A helical minibinder against a plasmid maintenance system killer protein

The surface covered by the binder was a stretch of helices and neighboring loops on a plasmid maintenance system killer protein from Bacillota. It combined aliphatic and aromatic side chains with a border of positively charged ones. The binder, a miniprotein of 94 residues, lay against it with two helices. All structures were computed, and so was every verdict on whether binding rose, fell or held steady; nothing was measured.

Target sequence: MDIIYKDAKTEKLCTNLKEATKKLNKDIAIKLMATINFIQSSSNLKDIISYPPYHFHNLSGKREGEFAIDIGGRKSGYRLILEPLDKNGERFKPCDIDKVTNSVKIILIVEVSNHYE

Starting binder sequence: KKKKKKKKKKKKKKKKKTKKKKFFEKLLEIVEELSKKLIDLFYYIMGKIEEAIESSSSSSALERIEKRIMRFFMNILAIFFAIEDILEDLIDAA

In silico complex, binder last:
């Protein structure tokens, strides 16, 4: 899949192991790099949704249209916030995403978030 | 007599379930220990490659090797992380 980053800060964090280790920690940085590698190697969004460790789910309220996957396992609270994009680089409506998962080939990475539930 | 036989079957089933859960917990511990060692090895190797890049006048080949080694480890680690999550699900179901 093609990955687009929201900003240069997020891109550096997701592509530079030293930066990720410095900003996060050794364990989370590795899991972030493995997640980015998995997404890059995936054929479409269906592969990401189907990978159980990510617990792919949509966000609500202000973040409707954004989705989250776990990147540090169940205990870490770290998540990768992403938006699936169509071939024109535009967002899907959340209700439409389930219909097109095998055709989504572009992901916007919005941020790496530390969130306790 | 019938009640006693039914109670004995329930107790036996409960013991079997607890034994199954402990088995999965032991496997998870082993897999987690292996993935930790794999992560330590990865950082050690990447550290040595970075040292070589910094001391080399021609680093483009080493940077390509660094990229390939990163990808190799990330692919392997993803497998271990998936196994850990599956085992966690099995433990919760038990």
């Amino acid at each position: 899949m093609d990955i687009i980053y929201k900003d240069a800060k997020t891109e550096k964090l997701c592509t530079n192991l030293k930066e990720a280790t410095k900003k996060l920690n050794k364990d989370i940085a590795i899991k972030l790099m493995a997640t980015i590698n998995f997404i890059q190697s995936s054929s479409n969004l269906k592969d990401i949704i189907s990978y159980p460790p990510y617990h792919f789910h949509n966000l609500s309220g202000k973040r409707e249209g954004e989705f989250a996957i776990d990147i540090g396992g169940r205990k870490s609270g770290y998540r990768l916030i992403l938006e699936p994009l169509d071939k024109n680089g535009e967002r899907f409506k959340p209700c439409d995403i389930d219909k097109v998962t095998n055709s989504v080939k572009i992901i916007l990475i919005v941020e790496v978030s530390n969130h306790y539930e | 007599k019938k009640k006693k036989k039914k109670k004995k079957k329930k107790k036996k089933k409960k013991k079997k379930k607890t034994k199954k859960k402990k088995f999965f917990e032991k496997l998870l511990e082993i897999v987690e220990e292996l993935s930790k060692k794999l992560i330590d090895l990865f950082y050690y190797i990447m550290g040595k490659i970075e040292e070589a890049i910094e001391s080399s006048s021609s680093s483009s080949a080493l940077e390509r090797i660094e990229k390939r080694i990163m990808r190799f480890f990330m692919n392997i680690l993803a497998i271990f992380f998936a196994i850990e999550d599956i085992l966690e699900d099995l433990i919760d179901a038990a």

At the outset, Ile39, Phe42 and Tyr43 of the binder's first helix covered the target patch around Leu17, Lys26 and Ile30. The second helix ran across the target's Met33, Ala34 and Asn37, passed Tyr51 and Pro53, and presented several acidic side chains to Arg74. Each step made one or more swaps in the parent, the best design up to that point, and was compared with it.

The first step, Arg71Lys, left predicted affinity essentially unchanged. The binder's arginine had only grazed the target's Asn37, and the lysine grazed Asn37 and Ser41. Elsewhere, binder Glu88 gained contact with target Lys75, while binder Ala82 lost contact with target Tyr51. One long, positive side chain apparently served as well as another at this margin, and the parent was retained.

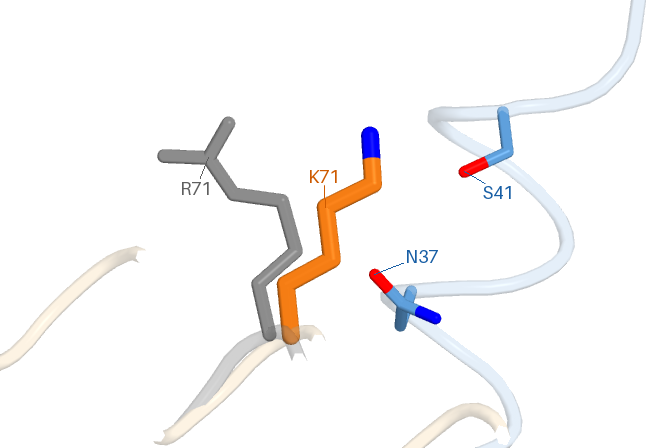
Arg71Lys beside target Asn37 and Ser41, with the old side chain in gray, the new one in orange and target residues in blue. Throughout, dashed lines are the polar contacts of just the one model drawn; the text counts only contacts that most of the models share.

Tyr43Ser scored far below the parent. The tyrosine had rested against the target's Leu17, Lys26 and Ile30, with hydrogen bonds to Thr21 and the backbone of Lys26. Serine kept a hydroxyl group but lacked the ring's reach, and made only a glancing contact with Lys26. This parent seemed to depend on the packing and hydrogen bonds of the larger residue.

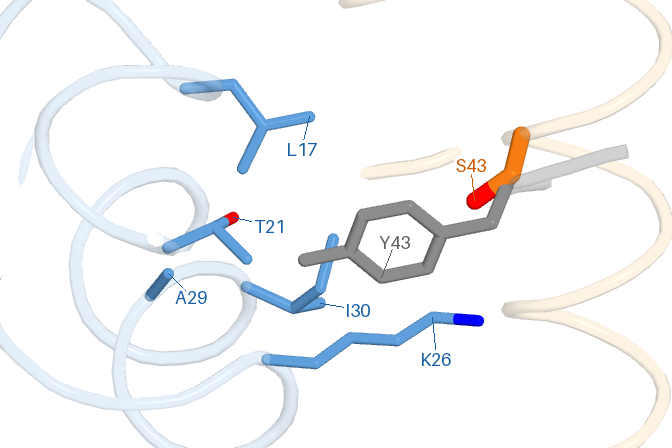
Tyr43Ser with target Leu17, Thr21, Lys26 and Ile30.

Ile39Ser+Tyr43Gly+Asp89Trp was predicted to bind much more weakly. In the parent, Ile39 and Tyr43 both touched the target's Ile30, and Asp89 formed a salt bridge with its Arg74. The variant could not be placed reliably on the target, so its contacts were unknown. Removing nonpolar bulk at one end of the interface and a charge at the other was a plausible cause, but the individual costs could not be separated.

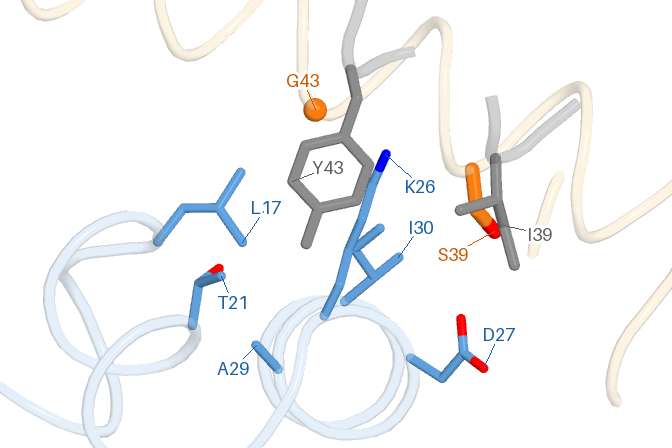
Tyr43Gly and Ile39Ser near target Leu17, Thr21, Lys26 and Ile30.

With Asp40Gln, predicted affinity decreased sharply. The aspartate had formed a salt bridge with the target's Lys26, which a neutral amide cannot reproduce. That pairing may have helped hold the first helix of this parent in place, although the variant yielded no dependable binding geometry in which to check the idea.

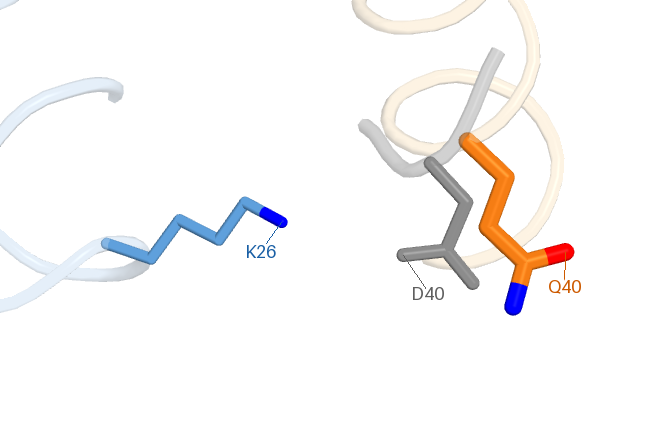
Asp40Gln beside target Lys26.

Ala78His was expected to enhance affinity, and it became the new parent. Alanine, in the middle of the binder's second helix, had contributed a backbone hydrogen bond to the target's Tyr51. Histidine preserved that bond, laid its ring against Ala34, Phe38 and Tyr51, and formed a hydrogen bond with Tyr54. A flat ring with polar nitrogens suits a site lined by aromatic faces and tyrosine hydroxyls, and it probably filled space that the methyl group had left empty.

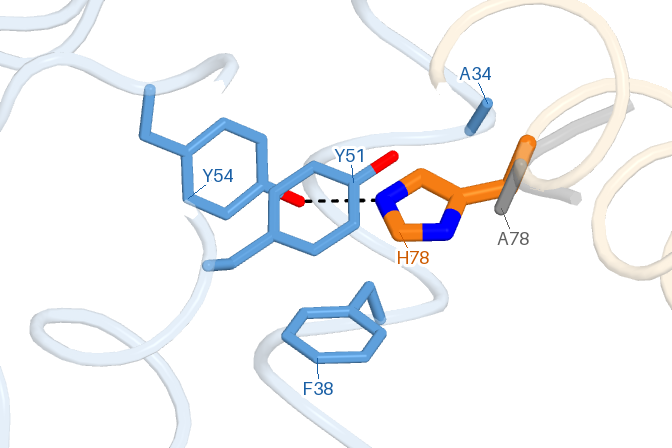
Ala78His among target Ala34, Phe38, Tyr51 and Tyr54.

Asp40Met+Glu50Gln+Phe81Tyr scored far below this parent. Before the swaps, Asp40 paired with the target's Lys26, Glu50 brushed its Lys18, and Phe81 lay against its Ile30 and Lys31. No trustworthy arrangement of the new complex emerged. Two negative charges had been removed near target lysines and a hydroxyl added to a packing ring, and any of these changes might have contributed.

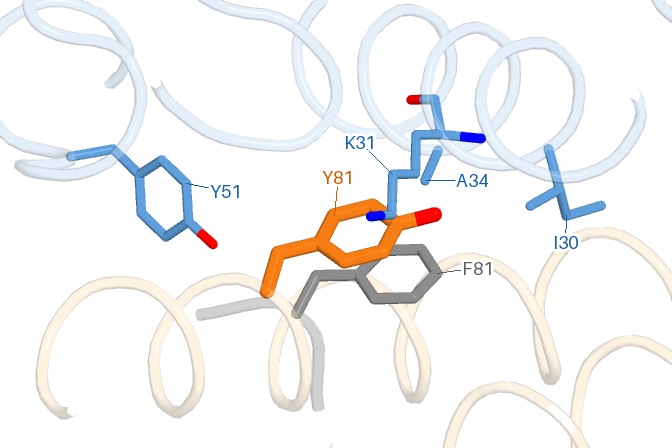
Phe81Tyr near target Ile30, Lys31, Ala34 and Tyr51.

Predicted affinity increased with Lys12Ala+Phe23Glu+Met70Phe, and all three swaps were carried forward. Binder positions 12 and 23 had no persistent contact with the target before or after. At position 70, methionine had touched the target's Leu17, whereas phenylalanine settled against Met33. Aromatic rings often pack well against methionine, but the distant swaps could have acted through the binder's fold or charge, so none could be credited alone. The salt bridge between binder Asp40 and target Lys26 disappeared, suggesting that it was not needed in every background.

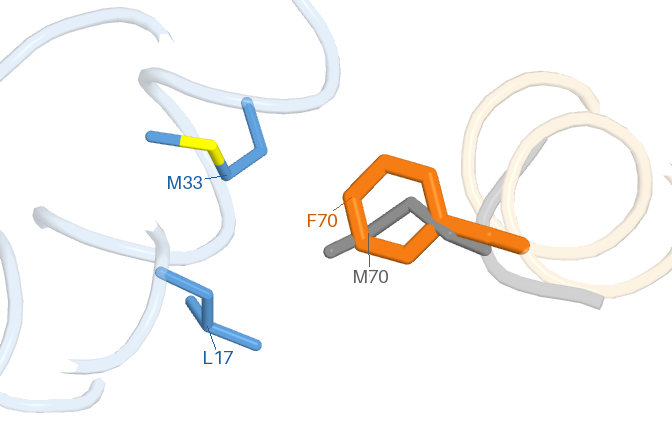
Met70Phe with target Leu17 and Met33.

Ile86Leu scored about level with the new parent and was not adopted. Neither isomer maintained contact with the target in this comparison, so rearranging the branch of a nonpolar side chain presumably had little to act on.

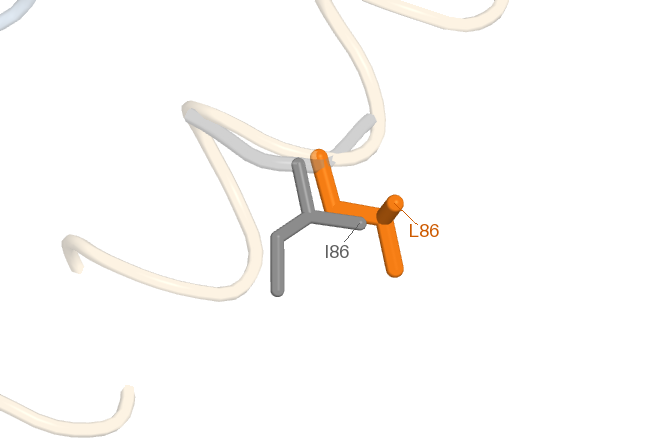
Ile86Leu, with no target residue close enough to be drawn.

Tyr43Leu also made no appreciable difference to predicted affinity. In this parent the tyrosine lay against the target's Leu17, Lys26 and Ile30, but no longer showed its original hydrogen bonds. Leucine retained only the contact with Lys26. The ring's wider coverage appeared to be worth little here, and tyrosine stayed in place.

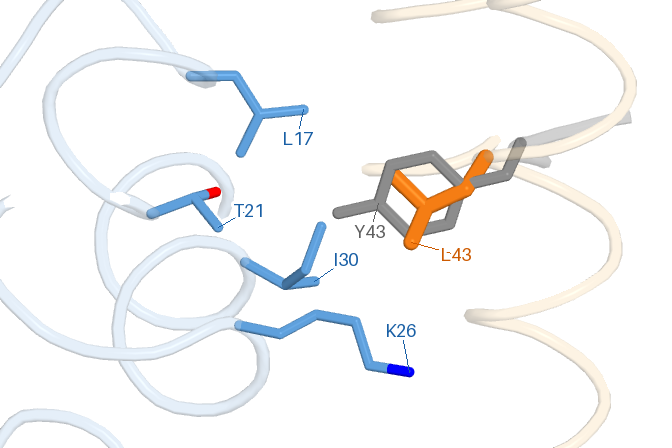
Tyr43Leu with target Leu17, Thr21, Lys26 and Ile30.

Arg71Thr+Met74Val+Asp89Leu was expected to reduce affinity greatly. Threonine still skimmed the target's Asn37 but no longer Ser41, and leucine gave up the aspartate's faint contact with His55. Valine at binder position 74 kept Ala34 and Asn37 but lost Met33. Elsewhere, binder His78 lost a hydrogen bond to target Tyr51, while binder Tyr43 regained one to target Thr21. Shortening a central side chain was a plausible cause, as was introducing two β-branched residues, which tend to disfavor helices. The combination did not reveal which swap mattered most.

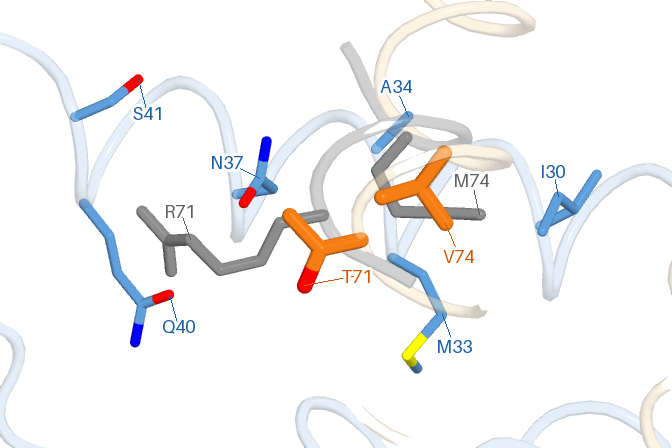
Met74Val and Arg71Thr near target Met33, Ala34, Asn37 and Ser41.

His78Trp was predicted to bind about as tightly as the parent. Like histidine, tryptophan contacted the target's Ala34, Phe38 and Tyr51 and formed a hydrogen bond with Tyr54, although the hydrogen bonding to Tyr51 was lost. The site seemed to accept either size of nitrogen-containing ring, with no net reward for the larger one. Histidine was kept.

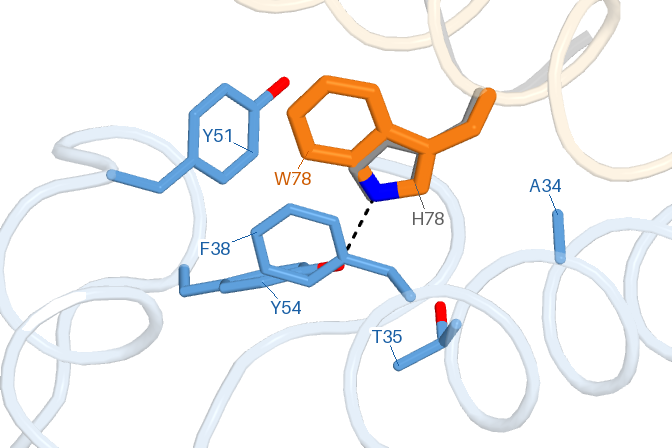
His78Trp among target Ala34, Phe38, Tyr51 and Tyr54.

After Asp89Glu, predicted affinity stayed much the same. Both acids only brushed the target's His55. The extra methylene preserved the charge and found no new partner, which was consistent with the neutral result, and the parent stood.

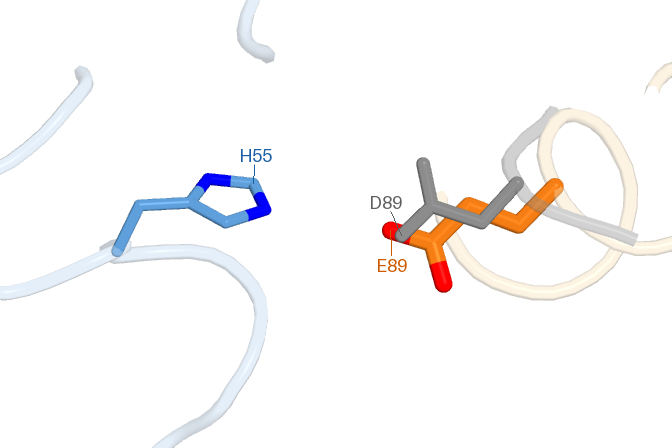
Asp89Glu beside target His55.

Tyr43Ser, now made in the current parent, scored about the same as that parent. Serine gave up the ring's packing against the target's Leu17, Lys26 and Ile30 and formed a hydrogen bond with Lys26. The same swap had been very costly in the starting design. The swaps adopted since then may have made the complex less reliant on this position, or the new hydrogen bond may have compensated in part. The first reading also fitted the tolerance of leucine. Tyrosine again remained.

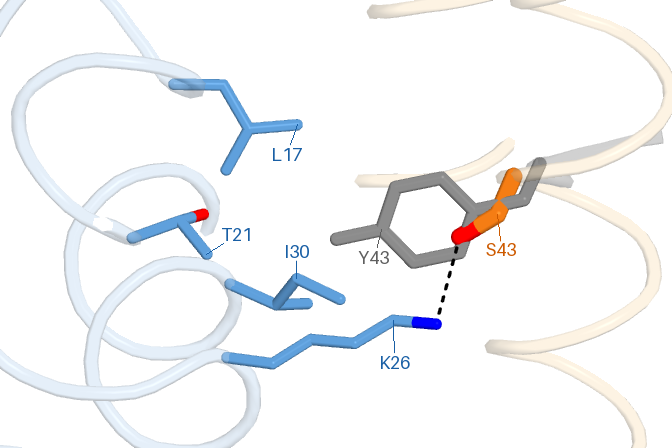
Tyr43Ser with target Leu17, Thr21, Lys26 and Ile30.

His78Val was predicted to bind more weakly. Valine still touched the target's Ala34 and Phe38 and kept the backbone hydrogen bond to Tyr51, but it lost the packing against Tyr51 and the side-chain hydrogen bonds to Tyr51 and Tyr54. Taken together, the variants at this position suggested what counted: histidine and tryptophan both packed against Tyr51 and bonded to Tyr54, whereas the less favored alanine and valine did neither.

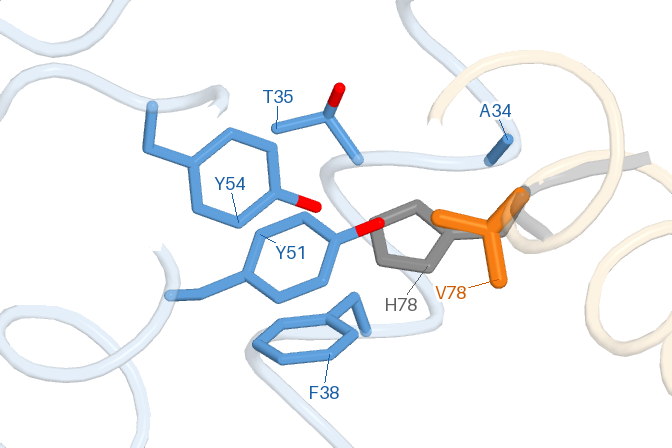
His78Val among target Ala34, Phe38, Tyr51 and Tyr54.

Met74Leu scored below the parent. Leucine kept the methionine's contacts with the target's Met33, Ala34 and Asn37 and added Ile30. Farther along the binder, Ala82 gained a backbone hydrogen bond to target Tyr51, and Asp85 and Glu88 gained salt bridges to target Arg74. However, binder His78 lost a hydrogen bond to Tyr51, and binder Phe81 lost contact with Ile30. These mixed changes did not clearly explain the decline. Possibly a branched side chain disturbed the seating of the helix where flexible methionine could adapt.

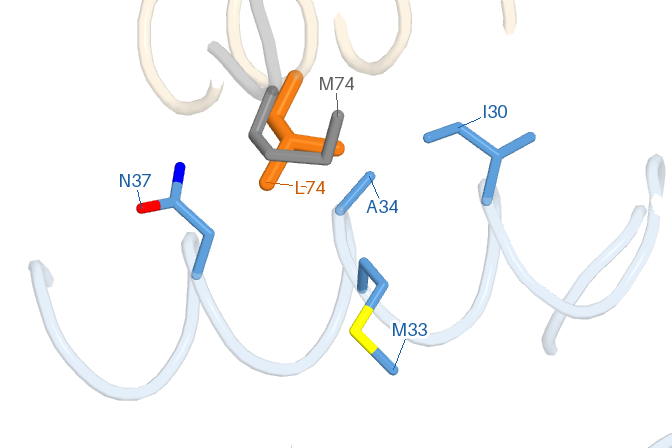
Met74Leu with target Ile30, Met33, Ala34 and Asn37.

Asp85Val increased predicted affinity and was carried forward. In the parent, the aspartate lay against the target's Pro53 without its original salt bridge to Arg74. Valine touched both Pro53 and Gly73. Elsewhere, binder Asp89 gained a hydrogen bond to target His55, while binder His78 lost its backbone bond to target Tyr51. A compact nonpolar group probably suited the proline ring and adjacent loop better than a carboxylate, which is costly to shield from water without a partner.

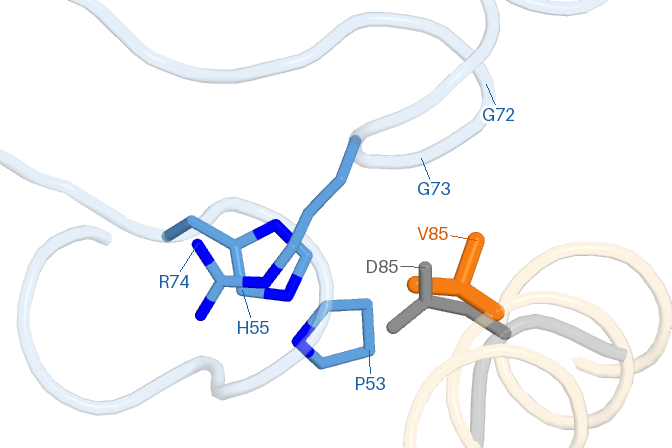
Asp85Val near target Pro53, His55, Gly73 and Arg74.

Ile65Leu preserved predicted affinity at about the parent's level and was not adopted. This position on the binder's second helix made no lasting target contact with either side chain, so the conservative exchange presumably left the interface undisturbed.

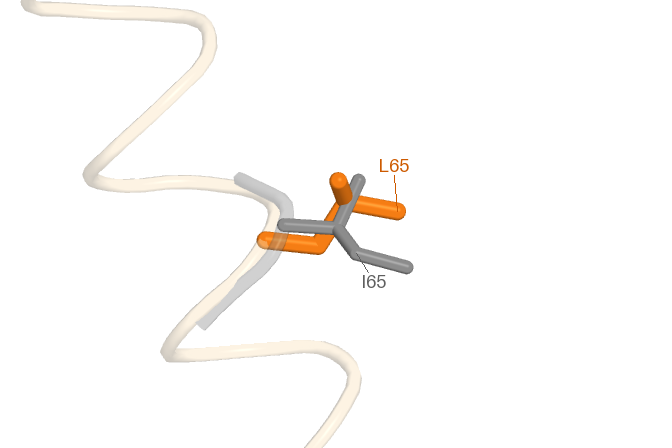
Ile65Leu, with no target residue near enough to be drawn.

The best design overall therefore carried Lys12Ala+Phe23Glu+Met70Phe+Ala78His+Asp85Val. It scored far above the starting binder, and its interface was predicted with confidence.

Final binder sequence: KKKKKKKKKKKAKKKKKTKKKKEFEKLLEIVEELSKKLIDLFYYIMGKIEEAIESSSSSSALERIEKRIFRFFMNILHIFFAIEVILEDLIDAA

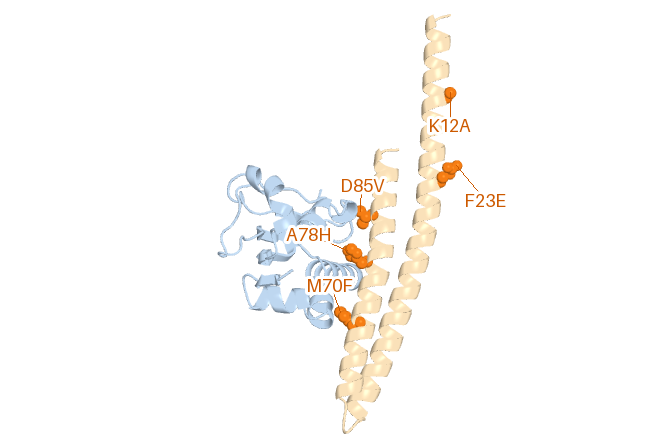
The whole final complex, with the target in pale blue, the binder in pale orange and side chains that differ from the start as orange spheres.

For this target, the predictions favored an interface carried mainly by the binder's second helix. Position 78 called for a ring capable of hydrogen bonding, histidine or tryptophan, that could cover the target's Ala34, Phe38 and Tyr51 and reach Tyr54. Position 74 did best with methionine over the target's Ile30, Met33, Ala34 and Asn37, and position 85 preferred valine to aspartate against its Pro53 and Gly73. Phenylalanine at position 70, facing target Met33, belonged to a favorable combination but was never tested alone. Binder Leu77 and Phe81 on target Ile30, Asn75 bonded to target Asn37, and Ala82 and Ile86 on target Pro53 completed this face, though their individual worth was not established.

At the edges, the favored design kept nonpolar Ile39 and Phe42 against the target's Ile30, and acidic Asp89 and Asp92 paired with its Arg74 and Lys75, respectively. Conservative swaps at binder positions 65, 71, 86 and 89 offered no predicted gain. The predictions argued against alanine or valine at position 78 and leucine at position 74. They also discouraged neutralizing Asp40 or shrinking Tyr43 in a binder like the starting one, although position 43 tolerated smaller side chains once the design had improved elsewhere.